# Fitting a minibinder to a bacterial aminomethyltransferase folate-binding domain

This site poses a mixed chemical problem. Its strands and loops place proline rings and leucines among amides, hydroxyls and charged groups, so a binder must cover nonpolar patches while still giving the polar atoms partners. The target was a bacterial aminomethyltransferase folate-binding domain-containing protein, and the binder had 94 residues. All structures and binding changes here were computed, and none was measured in the lab.

Target sequence: MAEIKRESPVRFPVSPKQNEVRDNWTVALEYDDEGPGPWLVDLAHKIRWDLQDSGIGDLTVGELAVPSDPGACTFADNTLVNRMNRTQASIYHLGEATFALPDATGYTDVSETTVFVALFGPGSFRVAEKLTNLDFMDPGKAAPFLLQGPVCHVPCQVVILEKTADGNGGFLLTCSRGYGDSMVHAILEAGAEFGLRPAGENRFNNWIQGL

Starting binder: SEEEEEERIREELYEALEEILEERGLDDLDVDVLLDHAENIVQSAKTEGKPLGELTEDEIKDYADDYFEQYQDDNIEELYDVVFEALLRVAENN

Predicted structure:
């Protein structure tokens, strides 16, 4: 029986060279001429949860501990657990494995209601500087870490996954689904002078494997 | 239902935020962004077993301080002041 197609809130002005259907998402694997970077990759097909719990600091998500401090992240086995505040964490599953929503209260599947993108490669933080005043380069923080605040005037979660010695790296960004068109437009416009191009999941996977 | 109560609280917060923005002449703040902040604070308290109407002013301050400590915005003081006042008004009505 055919399932209802799941549609990303992200629309790039180019079509992928290669895609596949996975869990009713159309997943872009590769685009023509992705360039030398930076790259913007649509990750709408990746599973994302929100967790609310009064004892959240004592919890694990699978085998991963919820971080003890807000702003901290646990990253293992292609899963991020990001401590947002005293009762809340976000969970990003970055691999290809599927996960059922846990049968515990406090979990919400937010994959359908949020934008999820990665921006990484040479010049990626330069693009971010045009869009946000969030402190990607805080010398007191080592990747991975969570920032919360406006990007393009939109409340976002930003997880810095890589900070390089030259003051650059890569990050994940999520915001409410309703901002998808304006966010992607702003990112592509800001990134044009740095050669930013859409890229597929293959590029994202190569980046994550190197971290 | 819990969903109906959440929607009612959301509507009351929206109305309070609009009133505060008008009273203070703050045309440059986005009411939907402010509402999202307020709802997150309400959710934190609710997760710890305290609906908004049961919170004292000091408790509301405590939850708002915790929330906004994690949120980076150049305009944070103004966001805080507006959201905190909206939470107080709605708490008094519940």
């Amino acid at each position: 029986m055919a399932e209802i197609k799941r549609e990303s809130p992200v629309r790039f002005p180019v079509s992928p060279k290669q895609n596949e259907v996975r869990d009713n998402w159309t997943v872009a694997l590769e685009y023509d001429d992705e360039g030398p970077g930076p790259w913007l990759v649509d990750l709408a097909h990746k599973i994302r949860w929100d967790l609310q719990d009064s004892g959240i600091g004592d919890l694990t998500v699978g085998e991963l501990a919820v971080p003890s401090d807000p702003g901290a992240c646990t990253f293992a086995d292609n899963t991020l657990v990001n401590r947002m505040n005293r009762t809340q964490a976000s969970i990003y599953h970055l691999g290809e494995a599927t996960f059922a929503l846990p049968d515990a209260t406090g979990y919400t599947d937010v994959s359908e209601t949020t934008v999820f993108v990665a921006l990484f490669g040479p010049g990626s933080f330069r693009v971010a500087e045009k869009l946000t005043n969030l402190d990607f380069m805080d010398p007191g923080k080592a990747a991975p870490f969570l920032l919360q605040g406006p990007v393009c005037h939109v409340p976002c979660q930003v997880v810095i996954l890589e900070k390089t010695a030259d003051g650059n790296g890569g990050f994940l960004l999520t915001c409410s689904r309703g901002y998808g068109d304006s966010m992607v437009h702003a990112i592509l416009e800001a990134g044009a002078e740095f050669g930013l191009r859409p890229a597929g999941e293959n590029r994202f996977n190569n980046w994550i494997q190197g971290l | 239902s819990e969903e109906e109560e959440e929607e009612r609280i959301r509507e009351e917060l929206y109305e309070a935020l609009e009133e505060i923005l008008e009273e203070r002449g703050l045309d440059d703040l986005d009411v939907d962004v402010l509402l999202d902040h307020a709802e997150n604070i309400v959710q934190s308290a609710k997760t710890e077993g305290k609906p908004l109407g049961e919170l004292t002013e000091d408790e509301i301050k405590d939850y708002a301080d915790d929330y906004f400590e994690q949120y980076q915005d150049d305009n944070i003081e103004e966001l805080y002041d507006v959201v905190f006042e909206a939470l107080l008004r709605v708490a008094e009505n519940n």

Each mutant carried one swap in the binder and was compared with the working design, the best one so far.

## Helix 3 and the loop after it

With D62→Q in place, the target was predicted to be engaged about as well as by the starting binder. Both side chains only grazed target R86. Binder D66 gained a salt bridge to that arginine while binder Y63 lost its hydrogen bond to it, so the changes may have offset each other. D62 stayed.

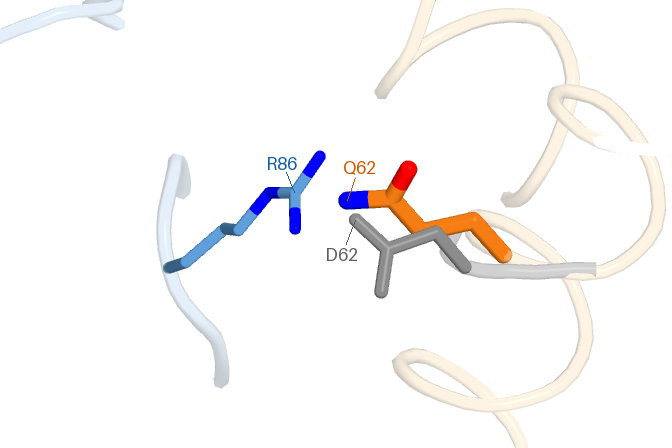
D62→Q near target R86, with the old side chain gray, the new one orange and target residues blue. Each close-up shows one of several predicted models, with close polar atoms joined by dashes; the text goes by what most predictions agree on, which may be fewer bonds.

After Q72→L, the complex was expected to form far less readily. The loop glutamine had rested against target L134, its backbone hydrogen-bonded to that of target Q148. Leucine kept only a glancing contact with Q148, and the binder shifted. Even a bond between backbones can apparently depend on the side chain that positions them.

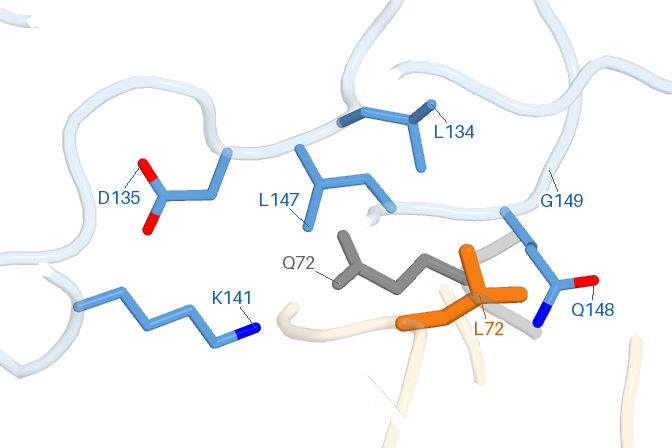
Q72→L among target L134, D135, K141 and Q148.

Y71→A was predicted to be highly detrimental to binding. The tyrosine had spread over target Q148, G149, P150 and P155, whereas alanine scarcely reached Q148. Glycine and proline offer surfaces that suit a broad ring, and a methyl group was probably too small to cover them.

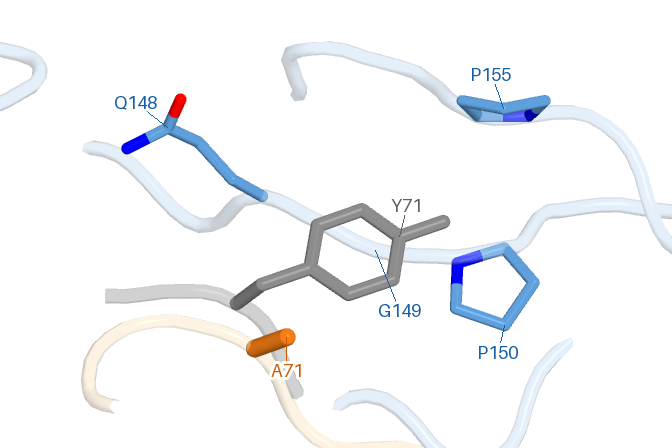
Y71→A beside target Q148, G149, P150 and P155.

With Y71→P, modelled engagement was also far worse than the working design's. No reliable pose emerged, leaving no new contacts to read. Proline removes the large side chain and restricts the backbone, and either could have unsettled the loop.

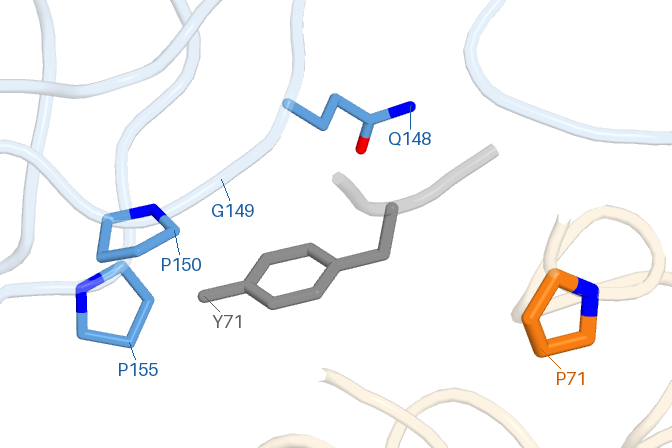
Y71→P laid onto the earlier design's pose, with target Q148, G149, P150 and P155.

The D66→F mutant was predicted to form its complex much less readily. In helix 3, the aspartate had lain against target R86, a natural neighbor for an acid. Phenylalanine instead met target P155, C175 and S176 in a shifted pose, and binder Y71 lost P155. The new packing seemingly came at the expense of a better arrangement.

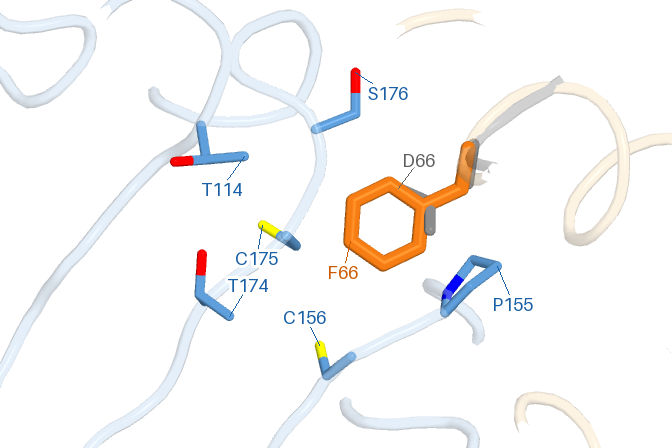
D66→F near target P155, C175 and S176, with the old binder laid onto the new pose.

Applied to this binder, Y63→W was computed to be strongly detrimental. Tyrosine had both leaned on target R86 and hydrogen-bonded to it. Tryptophan touched R86 and target T87 without that bond, while binder E48 lost its salt bridge to R86, and both binder T47 and E48 lost their packing against T87. The larger ring may have crowded out these helix 2 neighbors.

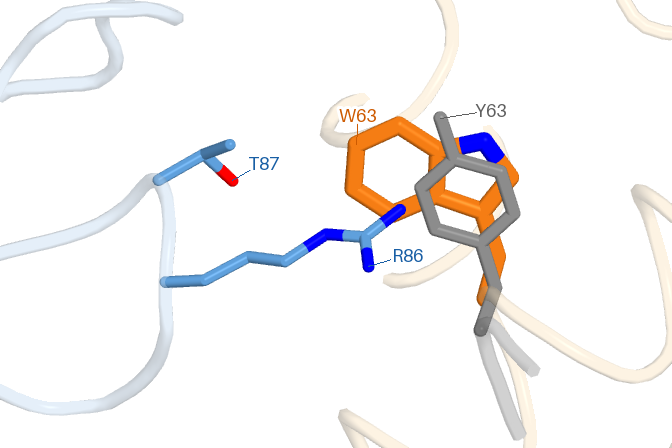
Y63→W beside target R86 and T87.

With Y71→F, predicted engagement was about the same as the working design's. Phenylalanine still covered target Q148 and G149, though no longer the two prolines, suggesting that the hydroxyl was dispensable. The swap was not kept.

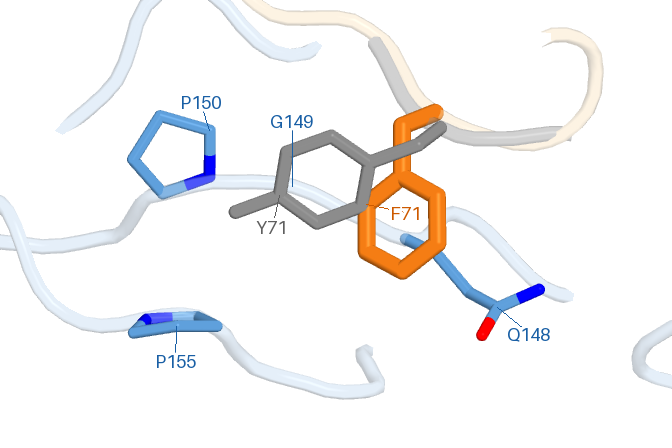
Y71→F against target Q148, G149, P150 and P155.

After Q70→E, the complex was expected to form about as readily. Glutamine, late in helix 3, had touched target P70 and N85, and the similarly shaped glutamate kept only P70. The position appeared to tolerate a charge without benefiting, and the binder retained Q70.

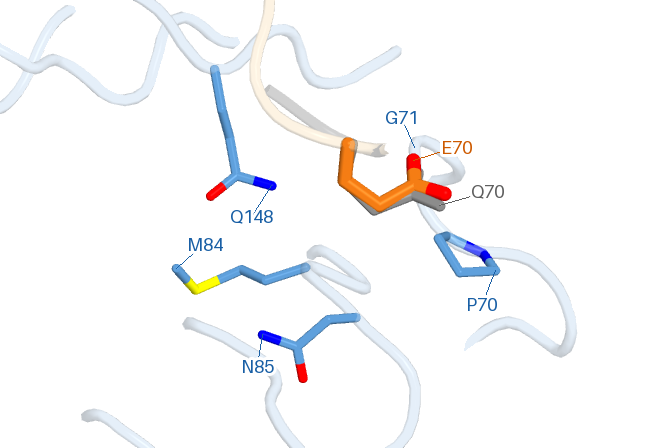
Q70→E near target P70, M84 and N85.

Y71→W was predicted to be beneficial for binding, and this mutant became the working design. Tryptophan lay against target Q148, G149 and P155, without tyrosine's contact to P150. It reached no new partner, so any advantage may have come from how its broader ring fitted the same surface.

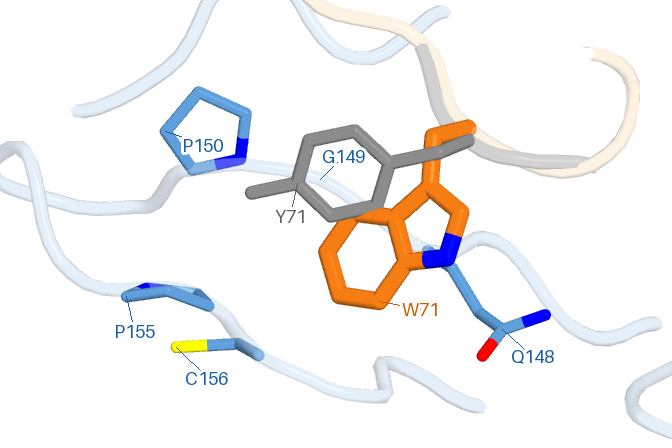
Y71→W against target Q148, G149, P150 and P155.

## Around the target's arginine and strands

With Y63→D in place, the target was predicted to be engaged far worse than by the working design. An acid might seem a good match for target R86, but tyrosine's packing and hydrogen bond gave way to no dependable pose at all. Since tryptophan had also fared badly, tyrosine's particular size and shape probably mattered.

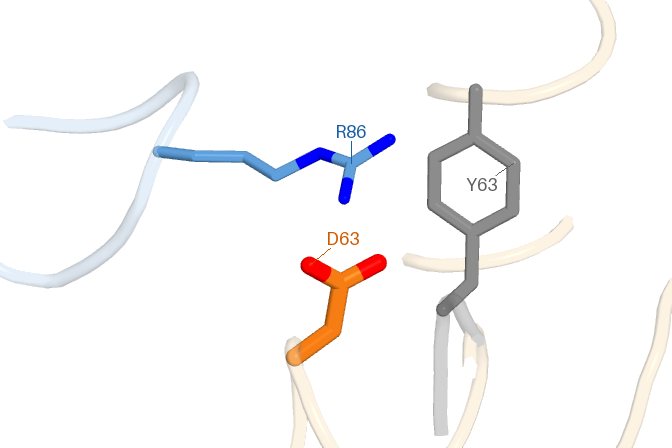
Y63→D laid onto the earlier design's pose, beside target R86.

After W71→I, the complex was expected to form about as readily. Isoleucine kept target Q148 but gave up G149 and P155, a loss that does not explain the even result. Taken together, the swaps here suggested a need for substantial nonpolar bulk, aromatic or not. W71 remained.

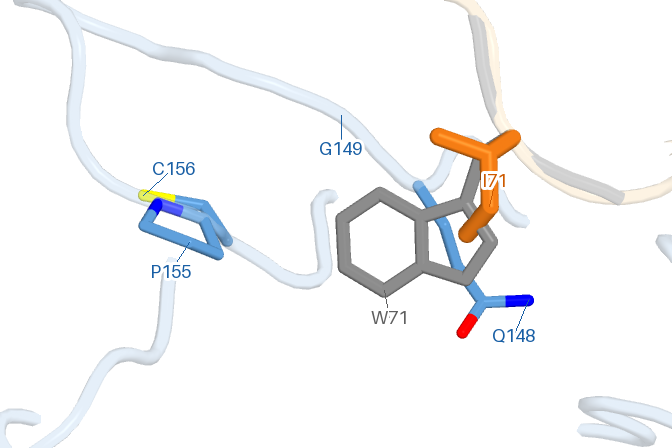
W71→I beside target Q148, G149 and P155.

E48→D was predicted to be detrimental. From helix 2, glutamate had reached target S54 and T87 and formed a salt bridge with target R86. Aspartate, one methylene shorter, only brushed all three, and a new hydrogen bond from binder Q43 to target Q52 did not compensate. The charge evidently needed enough reach.

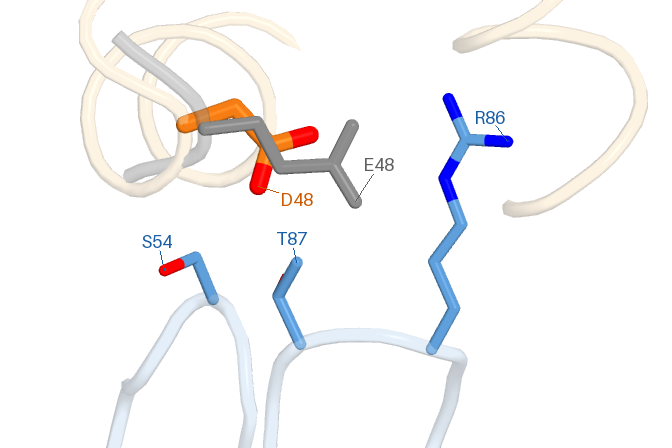
E48→D facing target S54, R86 and T87.

With Y67→F, modelled engagement matched the working design's fairly closely, and the swap was set aside. This helix 3 tyrosine had only skimmed target N85, and phenylalanine made no lasting contact. Elsewhere, gains such as a hydrogen bond from binder D66 to the backbone of target R86 came with small packing losses. The hydroxyl seemed to contribute little.

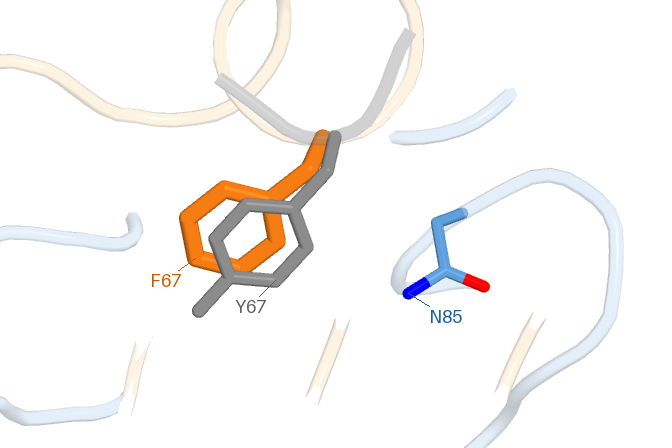
Y67→F near target N85.

The Q43→A mutant was likewise predicted to form its complex about as readily. In helix 2, glutamine had rested on target Q52, which alanine hardly reached. That contact was apparently of little value, although Q43 stayed in the working design.

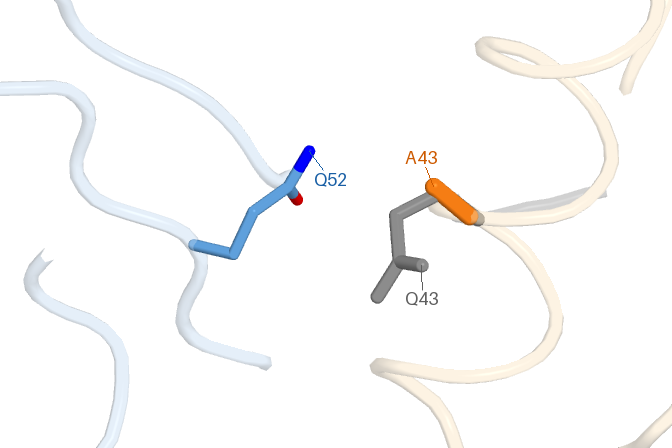
Q43→A beside target Q52.

## The loop and helix 2

Q72→W was computed to be severely detrimental to binding. In the working design, glutamine lay against target L134 and hydrogen-bonded to the backbone of target D135, alongside its backbone bond with target Q148. Tryptophan made only fleeting contact with target N133, L134 and D135. The pose shifted, and binder W71, D73 and D74 each lost a contact. Like leucine, it probably could not replace an amide that helped seat the whole loop.

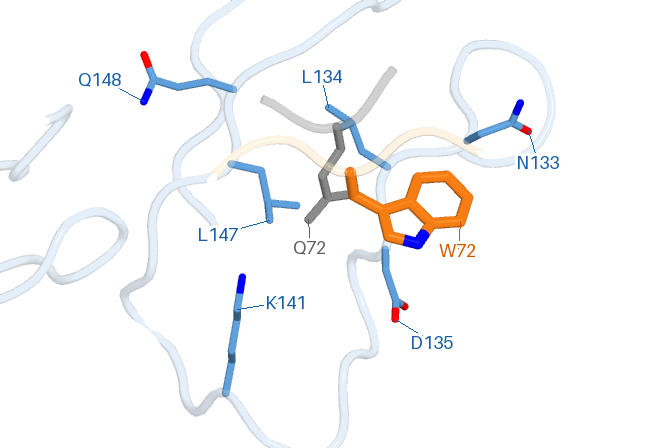
Q72→W among target N133, L134, D135 and Q148.

With D36→Y in place, the target was predicted to be engaged better than by the working design, and the swap was kept. The helix 2 aspartate had made no consistent contact, whereas tyrosine settled against target P155, although binder T47 lost a contact with target S54. Aromatic rings pair well with proline, which plausibly explained the gain.

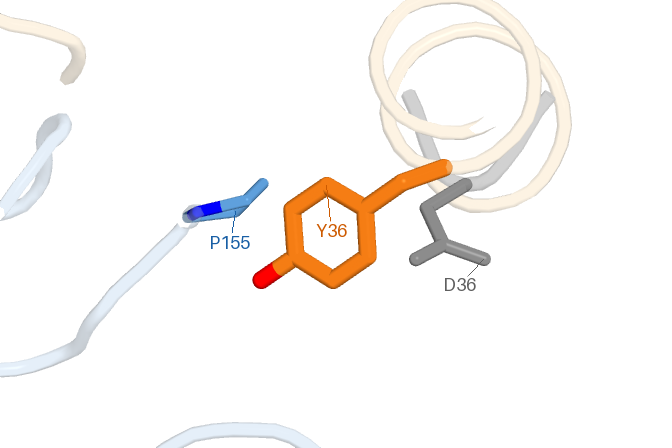
D36→Y beside target P155.

## What this target wants

The best design carried D36→Y/Y71→W. It was predicted to bind better than the starting binder, with a confidently modelled interface.

Final binder: SEEEEEERIREELYEALEEILEERGLDDLDVDVLLYHAENIVQSAKTEGKPLGELTEDEIKDYADDYFEQWQDDNIEELYDVVFEALLRVAENN

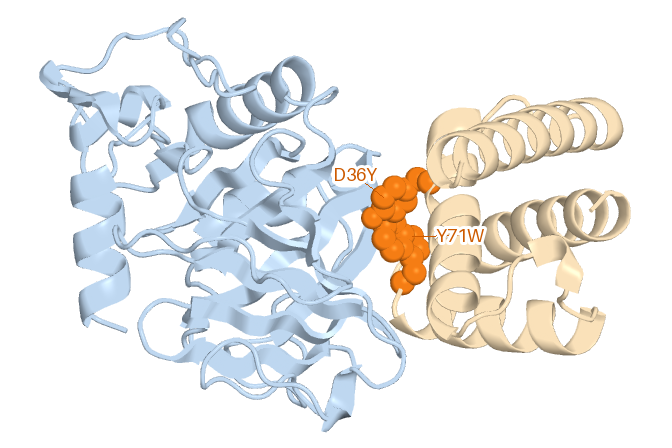
The final complex, with the target pale blue, the binder pale orange and the side chains at binder positions 36 and 71 as orange spheres.

The predictions favored nonpolar cover for the target surface formed by Q148, G149, P150 and P155. Binder position 71 needed a large hydrophobic side chain: tryptophan improved on tyrosine, isoleucine did about as well as tryptophan, and alanine and proline fared far worse. Tyrosine at binder position 36 added cover on P155, which binder V33 also touched.

Elsewhere, they favored keeping polar groups of the right length and shape. Binder Q72 appeared to secure the loop against the target backbone, while binder E48, Y63 and D66 surrounded target R86. Binder S44, T47 and D74 also supplied hydrogen bonds, though their importance was untested. Binder positions 43, 62, 67 and 70 each tolerated the one swap tried.

The predictions argued against shortening binder E48, replacing Y63 with tryptophan or aspartate, or putting large hydrophobic groups at 66 or 72. Added bulk was favored where it met the target's proline-bearing patch without displacing the polar contacts.